# Fitting an antibody to an ABM domain

The target is an ABM domain-containing protein from Gammaproteobacteria. Its binding site is largely helical, with neighbouring strand and loop residues.

Target sequence: MSASQVIRIRARNGQSERLGLRLQQLVEPGLEAPGCLEYQVRRDALEPDLWLVCSQWREAQQMFDYLAGGIQQVFAEVLWRSLAASLEVQDDAG

Starting antibody Fv: VH: EVQLVQSGAEVKKPGESLKISCKGSGYTFTDSFIGWVRQMPGKGLEWMGIIDILYLNTRYSPSFQGQVTISADKSITTAYLQWSSLKASDTAMYYCARNTGELYEGVAYWGQGTLVTVSS VL: DIVMTQTPLSSPVTLGQPASISCRSSQSVADHFGFSVLSWLQQRPGQPPRLLIYKVSNRYSGVPDRFSGSGAGTDFTLKISRVEAEDVGVYYCMQVLTPENTFGGGTKVEIK

Co-folded model of the target and the binder:
């Protein structure tokens, strides 16, 4: 069954540009992940500190396999380095 | 090869200052966090604090906040643990440890330890 | 800080027999995707700790397959299927979700 996900990541004060640069590095590896149909990172139009990582997957298991992989490192990094203040996952795996 | 080499054993008196070092090699030093871990004689491991080498930000365990200073010098790929005034209760083995290239794997690389003995 | 509690404190084991070590965290060590971020370390006598298991069940490079990890939520287990002489030492669980990489109190494994 197909799945989609939006990850909402809010930058700490003054960190939006650094956060965005790091998150944009996810796009190419994400598009190459098995089952990935779409992958993009965008800044919210109204909230300049809010970043959205949006993806769509052919199968929910492929999305879970991706999430269990190297992307955990990136999210650990942005939180540990205090680039991000919060991270909220919204998925639609069914 | 990733290595963390710590400074040698120290014998000190109460009230003296001390700065011990942990030199990293075999990786890009600024990509890592360096953590410091105390092991008192016959006891378990205690997390003391961690430094983000890229931004030089530190975070301390509540038990160690204000008791030690963690720092680093990027130019010589070295992290430090420092006391301004040692106590006899600081007698312990001190390890530095580096996360892998993946933070969630925890600390795969450990220094050999620095034994600090504080006695009158 | 997330408190890690290990049981037992000491595990005397007959050579070739299994050992099982439990670790409980005071709160979830799961990341925002539900994956638990817990590691196991081994400290042999007179040596620094070494990484055995990361992210609950993944063996680190060079770790024998007699070591296995399991668990979810707040309860985790390290198993040694057949204890060998070189397995003597103290085993620690460690949460890795946050930079405060707090440790359990340790479990001493020894041959009886």
């Amino acid at each position: 069954m197909s799945a989609s996900q939006v990850i909402r990541i809010r930058a700490r004060n003054g960190q939006s540009e650094r956060l965005g640069l790091r998150l944009q590095q996810l796009v190419e590896p994400g598009l190459e992940a098995p089952g990935c149909l779409e992958y993009q990172v965008r800044r919210d139009a109204l909230e300049p500190d809010l970043w959205l990582v949006c993806s769509q997957w052919r199968e929910a298991q492929q999305m879970f396999d991706y999430l269990a992989g190297g992307i955990q490192q990136v999210f650990a990094e942005v939180l540990w380095r205090s680039l991000a203040a919060s991270l909220e996952v919204q998925d639609d795996a069914g | 090869e990733v290595q963390l080499v710590q400074s040698g054993a120290e014998v000190k008196k109460p009230g003296e200052s001390l700065k011990i070092s942990c030199k990293g090699s075999g990786y890009t030093f600024t990509d890592s966090f360096i953590g410091w871990v105390r092991q008192m004689p016959g006891k378990g491991l205690e997390w003391m604090g961690i430094i983000d080498i890229l931004y030089l930000n530190t975070r301390y365990s509540p038990s160690f906040q204000g008791q030690v200073t963690i720092s680093a010098d990027k130019s010589i790929t070295t992290a430090y643990l420092q006391w301004s005034s040692l106590k006899a209760s600081d007698t312990a083995m001190y390890y530095c440890a580096r996360n892998t290239g993946e933070l969630y794997e925890g600390v795969a690389y450990w220094g050999q330890g620095t034994l600090v003995t504080v006695s009158s | 800080d997330i408190v890690m509690t290990q049981t037992p404190l000491s595990s005397p084991v007959t050579l070739g027999q299994p050992a099982s070590i439990s670790c409980r965290s005071s709160q979830s060590v799961a990341d925002h995707f539900g994956f638990s971020v817990l590691s196991w370390l081994q400290q042999r006598p007179g040596q620094p700790p070494r990484l055995l298991i990361y992210k609950v069940s993944n063996r680190y490079s060079g770790v024998p397959d007699r070591f296995s990890g399991s668990g979810a939520g707040t309860d985790f287990t390290l198993k040694i299927s057949r204890v060998e002489a070189e397995d003597v030492g103290v085993y620690y669980c460690m949460q890795v979700l946050t930079p405060e990489n707090t440790f359990g109190g340790g479990t001493k494994v020894e041959i009886k």

The prefixes H: and L: mark the antibody's heavy and light chains, and target residues have no prefix. Numbering is sequential along each chain.

Initially, CDR-L1 covers a hydrophobic patch formed by I7, L67, F75, L87 and V89. CDR-H3 lies along the helix bearing Q72, Q73 and A76, while CDR-H1, CDR-H2 and CDR-L3 gather around W80 and R81.

All structures and outcomes here are computed, with nothing measured at the bench. Each trial alters the best design so far, the incumbent, and is compared with it.

## Trial 1: H:Y104T, L:V56A

Q: Is binding better after H:Y104T and L:V56A, or not?

A: Not. It is predicted to be far worse. H:Y104 in CDR-H3 ordinarily rests against Q72 and A76, while L:V56 has no stable target contact. The variant cannot be placed reliably, leaving the cause unclear.

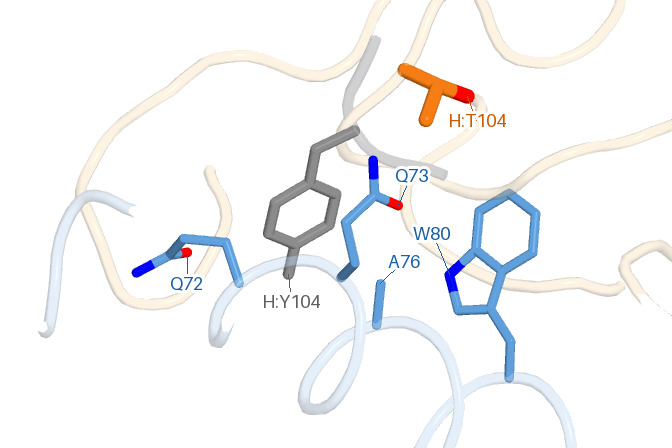
H:Y104T near Q72 and A76, with the old side chain gray, the new one orange and target residues blue. Dashes in these pictures mark polar contacts in a single prediction; some don't hold up in repeat predictions, and the text doesn't count them.

## Trial 2: L:T98E

Q: Does L:T98E improve or worsen binding?

A: Neither; the prediction looks neutral, so the incumbent stays. Threonine and glutamate both merely graze W80, suggesting that this CDR-L3 position has room for a charge.

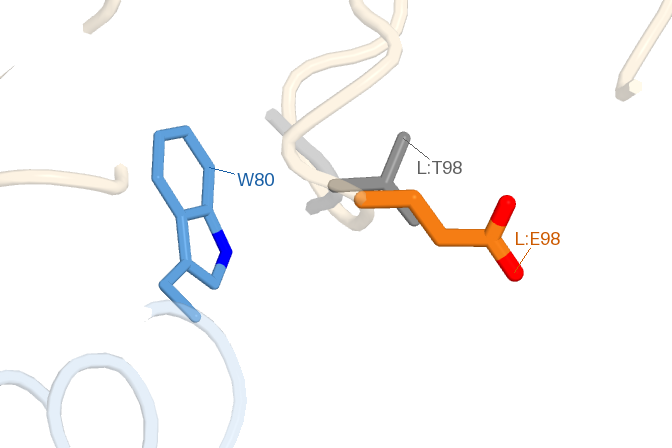
L:T98E beside W80.

## Trial 3: H:N57D

Q: Would H:N57D be a step backward?

A: No, a predicted step forward, and it becomes the incumbent. The contacts do not explain why. This CDR-H2 residue stops brushing R81, L:H32 loses its hydrogen bond to the L87 backbone, and L:F35 leaves Q72. Aspartate may offer longer-range attraction to the target's nearby arginines.

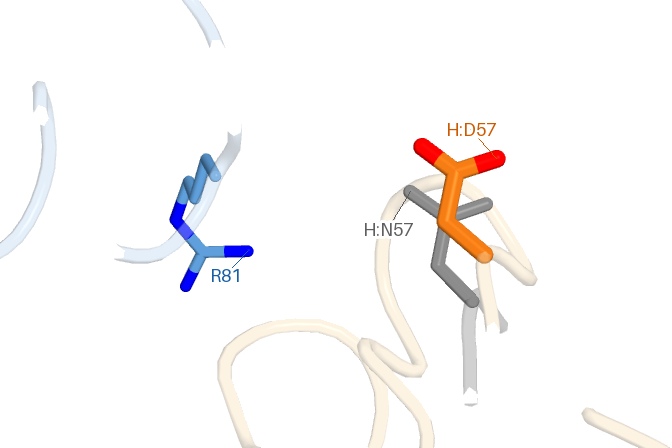
H:N57D near R81.

## Trial 4: H:E102R, H:Y104T

Q: What is the net effect of H:E102R with H:Y104T?

A: A large predicted loss. Arginine settles against Q73 and L:F35 regains Q72, but threonine only skims A76 where tyrosine covered both Q72 and A76. Either the charge reversal or the missing ring could be responsible.

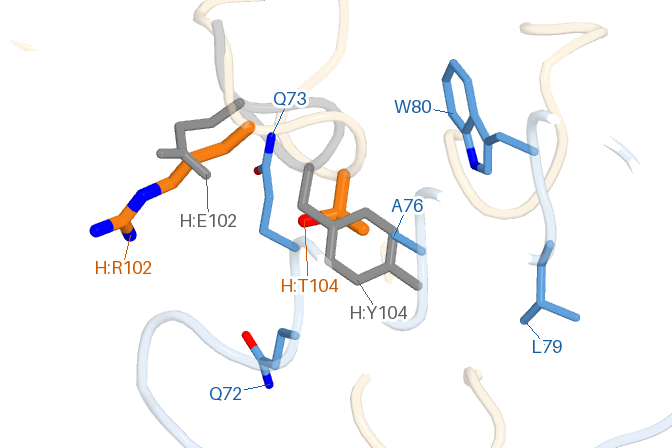
H:E102R and H:Y104T with Q72, Q73 and A76.

## Trial 5: L:F33Y, L:F35L

Q: Up, down or flat: binding after L:F33Y and L:F35L?

A: Sharply down in the prediction, with no dependable bound structure. In the incumbent, L:F33 nestles among I7, L67, F75 and V89, and L:F35 covers L67 and A68. Burying a hydroxyl and removing a neighbouring ring could each spoil this hydrophobic fit.

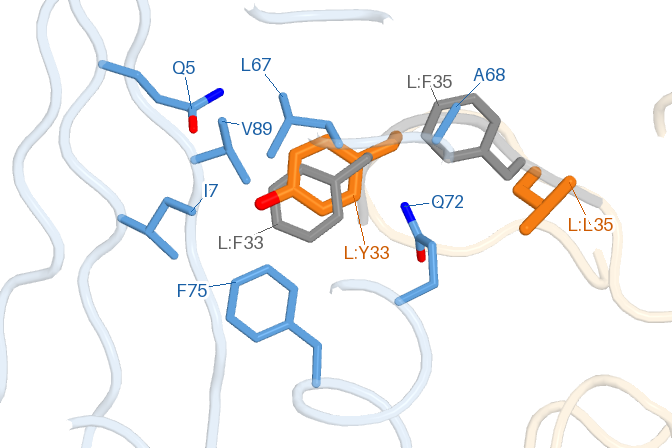
L:F33Y and L:F35L with I7, L67, A68, F75 and V89.

## Trial 6: H:E102D

Q: Would the H:E102D variant outcompete the incumbent?

A: No, it is expected to lose. Aspartate touches Q73 more than glutamate does, and H:Y55 gains L83, but the backbone of H:L103 loses its hydrogen bond to Q73. The shorter side chain may disturb the alignment of CDR-H3.

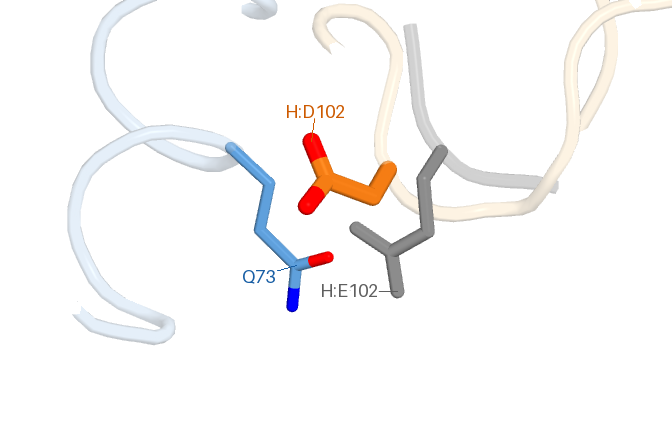
H:E102D beside Q73.

## Trial 7: L:D31N, L:H32I

Q: Is binding better after L:D31N and L:H32I?

A: Better, yes, by prediction, and both carry forward. Asparagine hydrogen-bonds to Q72, which aspartate only brushed in the incumbent. Isoleucine reaches F75, L87 and V89, where histidine met L87 alone. An amide suits glutamine and a branched hydrocarbon suits the nonpolar patch, so either substitution may help.

Nearby, L:F33 trades V89 for I71, L:F35 regains Q72, and the L:V96 backbone bonds to W80. Hydrogen bonds from L:K55 to Q72 and from the H:D31 backbone to R81 disappear.

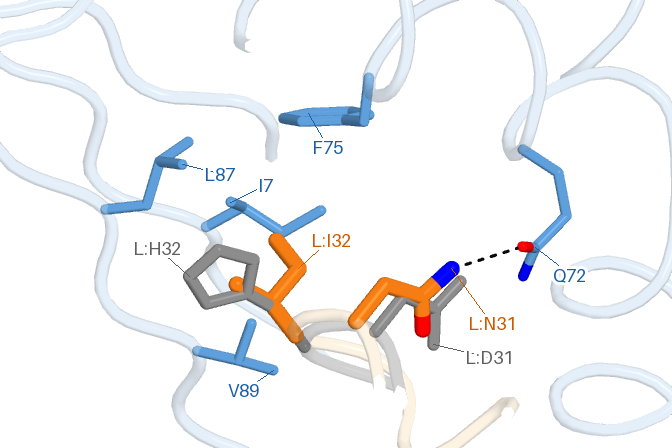
L:D31N and L:H32I with Q72, F75, L87 and V89.

## Trial 8: H:R59S, H:N99R, H:E102D, L:F33G

Q: Do H:R59S, H:N99R, H:E102D and L:F33G improve or worsen binding?

A: They greatly worsen predicted binding, and no credible complex emerges. Glycine deletes the ring lying against I7, L67, I71 and F75, while serine replaces an arginine bonded to S82. H:N99 has no consistent contact to lose, and H:E102D has already fared poorly alone. Several causes are plausible.

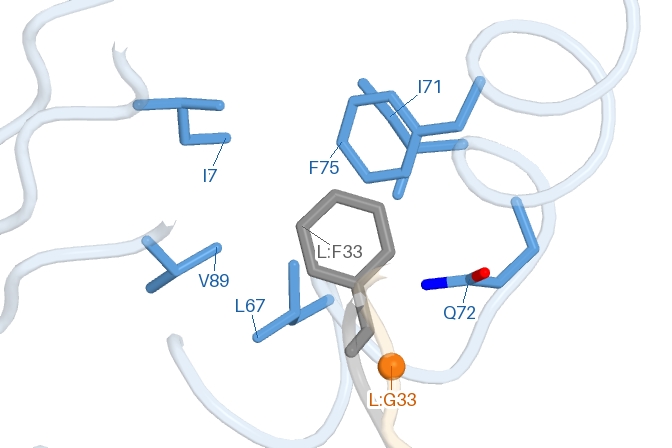
L:F33G with I7, L67, I71 and F75.

## Trial 9: H:Y104T

Q: Would H:Y104T alone be a step backward?

A: No, the prediction is more like standing still, and the incumbent remains. Threonine keeps Q72 but releases A76, and the L:V96 backbone bond to W80 goes. The ring seems dispensable here, so the losses in trials 1 and 4 may reflect the accompanying substitutions or the earlier incumbents.

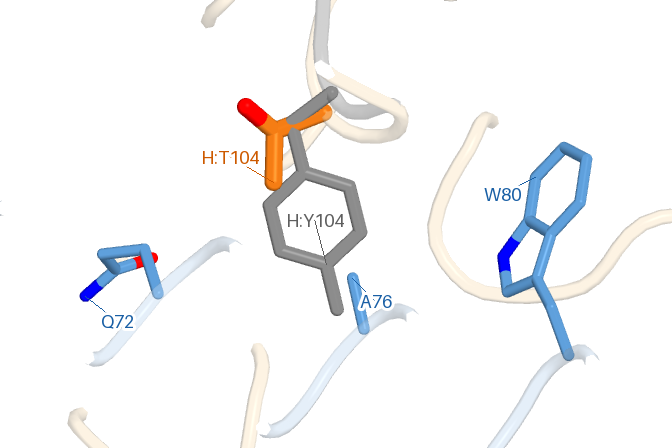
H:Y104T with Q72, A76 and W80.

## Trial 10: H:E102Q, H:Y104T, L:T98E, L:N101Q

Q: What is the net effect of H:E102Q, H:Y104T, L:T98E and L:N101Q?

A: A net gain in predicted binding, and all four join the incumbent. H:Q102, as long as glutamate but uncharged, lies more fully against Q73, while H:T104 only skims the helix. L:E98 grazes L79 and W80, and L:Q101 leans on W80, both like their predecessors.

Elsewhere, L:V96 leaves W80 and H:D31 gains salt bridges to R22 and R81. The benefit may be partly indirect, and no single substitution can claim it.

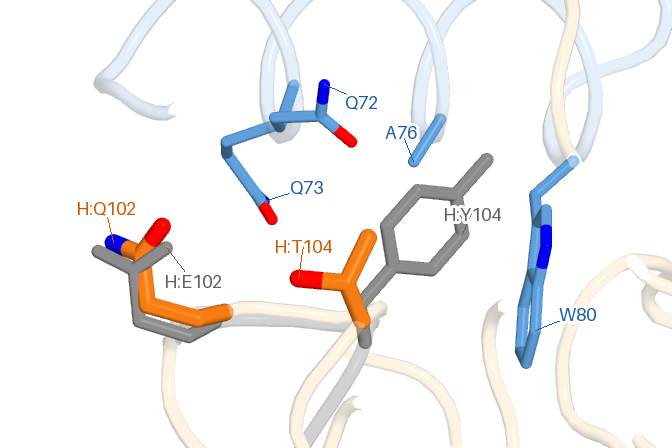
H:E102Q and H:Y104T with Q72, Q73 and A76.

## Trial 11: H:I50N, H:Y55F, H:N99D, L:P99L

Q: Up, down or flat after H:I50N, H:Y55F, H:N99D and L:P99L?

A: Far down, as computed, with the binder's placement uncertain. In the incumbent, H:I50 and L:P99 press against W80, H:N99 brushes it, and H:Y55 meets R18 and R81. Added polarity and the loss of proline's rigidity might disrupt the tryptophan's surroundings, though the missing tyrosine hydroxyl could also matter.

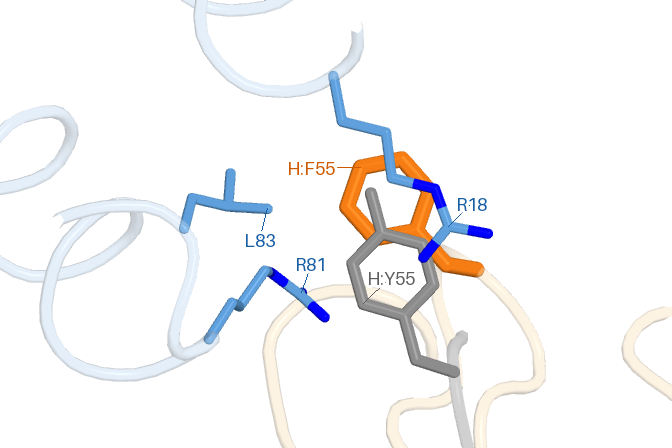
H:Y55F with R18, R81 and L83.

## Trial 12: H:L54E, H:Y55D, H:L103A, L:P99K

Q: Would a variant with H:L54E, H:Y55D, H:L103A and L:P99K outcompete the incumbent?

A: No, it is expected to lose badly. In CDR-H2, packing gives way to salt bridges: H:E54 with R18, R22 and R81, and H:D55 with R18. L:K99 retains contact with W80 and bonds to its backbone.

However, H:A103 lacks leucine's fit against A76, E77 and W80, and its backbone bond to Q73. The binder shifts, H:R59 loses its bonds to W80 and S82, and H:D31 leaves R22. New charge pairs apparently cannot repay these losses.

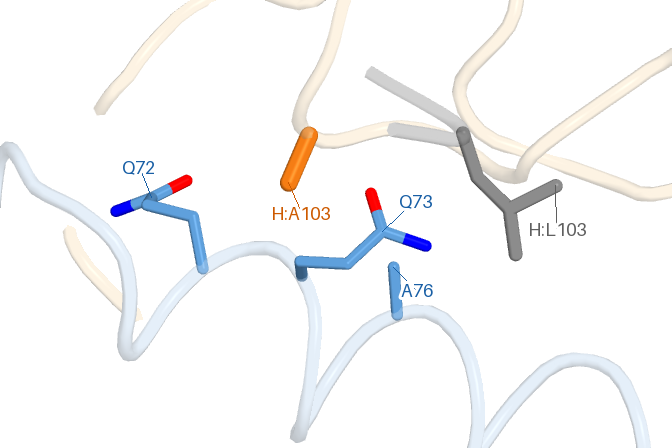
H:L103A with Q72, Q73 and A76, the old binder overlaid on the new pose.

## Trial 13: H:D52E, H:Y55E

Q: Is binding better after H:D52E and H:Y55E, or not?

A: Not better; the prediction is about unchanged, and neither is kept. H:E52 preserves the R81 salt bridge, and H:E55 still meets R18. Positions H:52, H:54 and H:55 stop packing against R81, and H:D31 loses both bridges. Extra negative charge near the arginines may compensate.

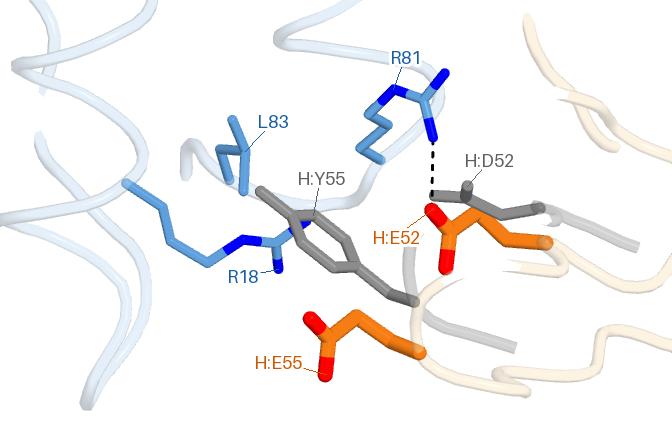
H:D52E and H:Y55E with R18 and R81.

## Trial 14: L:F35L

Q: Can you tell whether L:F35L alone improves or worsens binding?

A: It worsens predicted binding. Leucine retains A68 and Q72 but misses L67, and L:I32 loses F75 and V89. The larger ring probably both reaches further and braces CDR-L1.

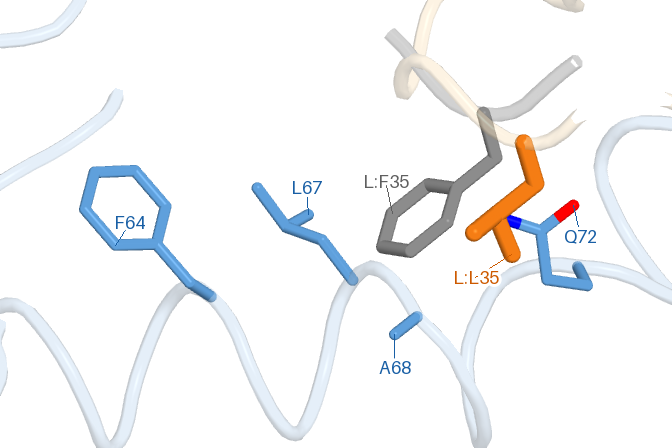
L:F35L with L67, A68 and Q72.

## Trial 15: H:N99H, L:I32H

Q: Would H:N99H with L:I32H be a step backward?

A: Yes, modelled binding worsens. H:H99 and L:V96 draw closer to W80, but the restored L:H32 keeps only L87, giving up F75 and V89. L:F33 also loses I71, and H:D31 its bridge to R81. This fits a preference for isoleucine at L:32 without isolating it.

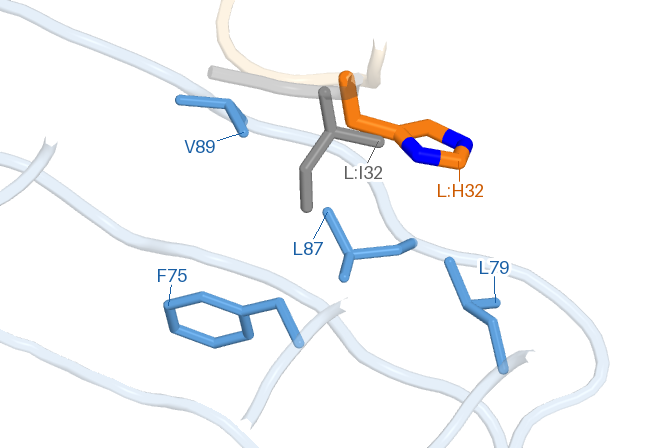
L:I32H with F75, L87 and V89.

## Trial 16: H:L54F, H:Y55V, H:R59L, L:F33Y

Q: What is the net effect of H:L54F, H:Y55V, H:R59L and L:F33Y?

A: A large computed loss, with no trustworthy structure to inspect. The first two reshape side chains lying against R81. Leucine cannot reproduce H:R59's hydrogen bonds to S82 and the L79 and W80 backbones, and tyrosine again brings a hydroxyl to the hydrophobic patch. Any could contribute.

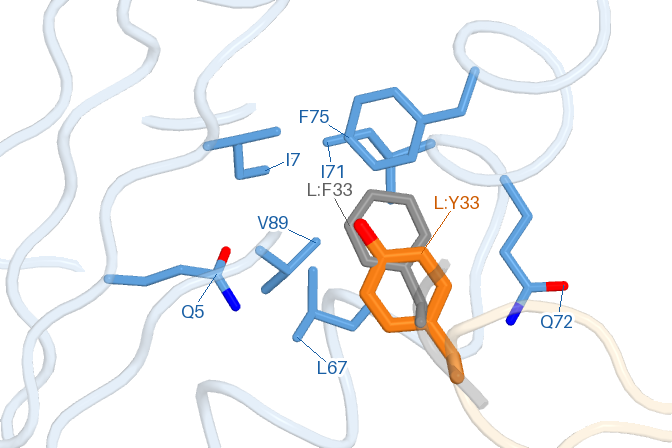
L:F33Y with I7, L67, I71 and F75.

## Trial 17: H:D31E

Q: Up, down or flat: binding after H:D31E?

A: Flat, by prediction, so aspartate stays. The longer CDR-H1 residue exchanges salt bridges with R22 and R81 for a hydrogen bond from its backbone to R81. Those bridges may contribute little.

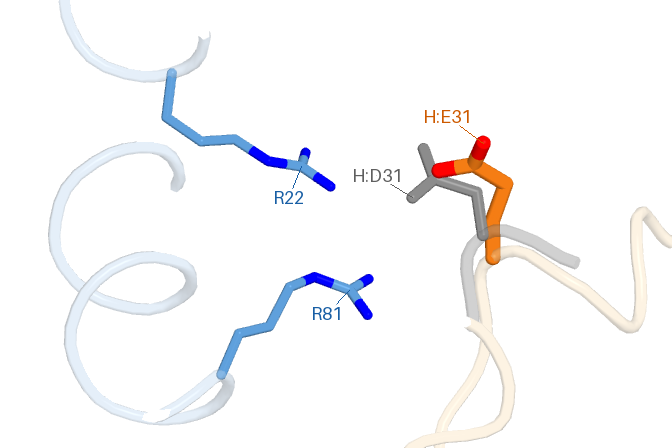
H:D31E with R22 and R81.

## The resulting design

The overall best comes from trial 10 and is predicted to bind far better than the start, with a confidently modelled interface. It carries H:N57D, H:E102Q, H:Y104T, L:D31N, L:H32I, L:T98E and L:N101Q.

Final sequence: VH: EVQLVQSGAEVKKPGESLKISCKGSGYTFTDSFIGWVRQMPGKGLEWMGIIDILYLDTRYSPSFQGQVTISADKSITTAYLQWSSLKASDTAMYYCARNTGQLTEGVAYWGQGTLVTVSS VL: DIVMTQTPLSSPVTLGQPASISCRSSQSVANIFGFSVLSWLQQRPGQPPRLLIYKVSNRYSGVPDRFSGSGAGTDFTLKISRVEAEDVGVYYCMQVLEPEQTFGGGTKVEIK

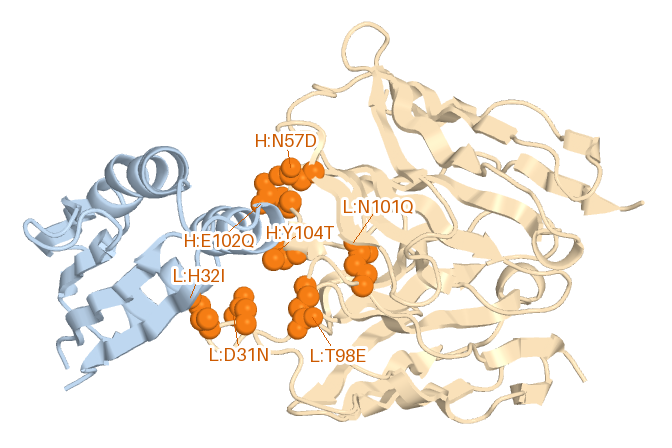
The final complex, with the target pale blue, the binder pale orange and side chains that differ from the start as orange spheres.

## What this target wants

The predictions favor a hydrophobic CDR-L1, with isoleucine at L:32 and phenylalanines at L:33 and L:35 covering the patch around L67 and F75. Beside them, L:N31 offers an amide to Q72.

Along the helix, they favor glutamine at H:102 and leucine at H:103, with the H:G101 and H:L103 backbones bonded to Q73. H:104 accepts tyrosine or threonine, at least with the revised CDR-L1. W80 sits among H:F33, H:I50, H:L103, L:P99 and L:Q101, while H:R59 bonds to its backbone. Near R81, acids at H:31, H:52 and H:57 suit the predictions, with some freedom in length at the first two.

They disfavor leucine at L:35 and aspartate at H:102, each tested alone. Evidence from combined substitutions also argues against replacing L:F33 or H:R59, or giving up the nonpolar packing around W80, even in exchange for salt bridges.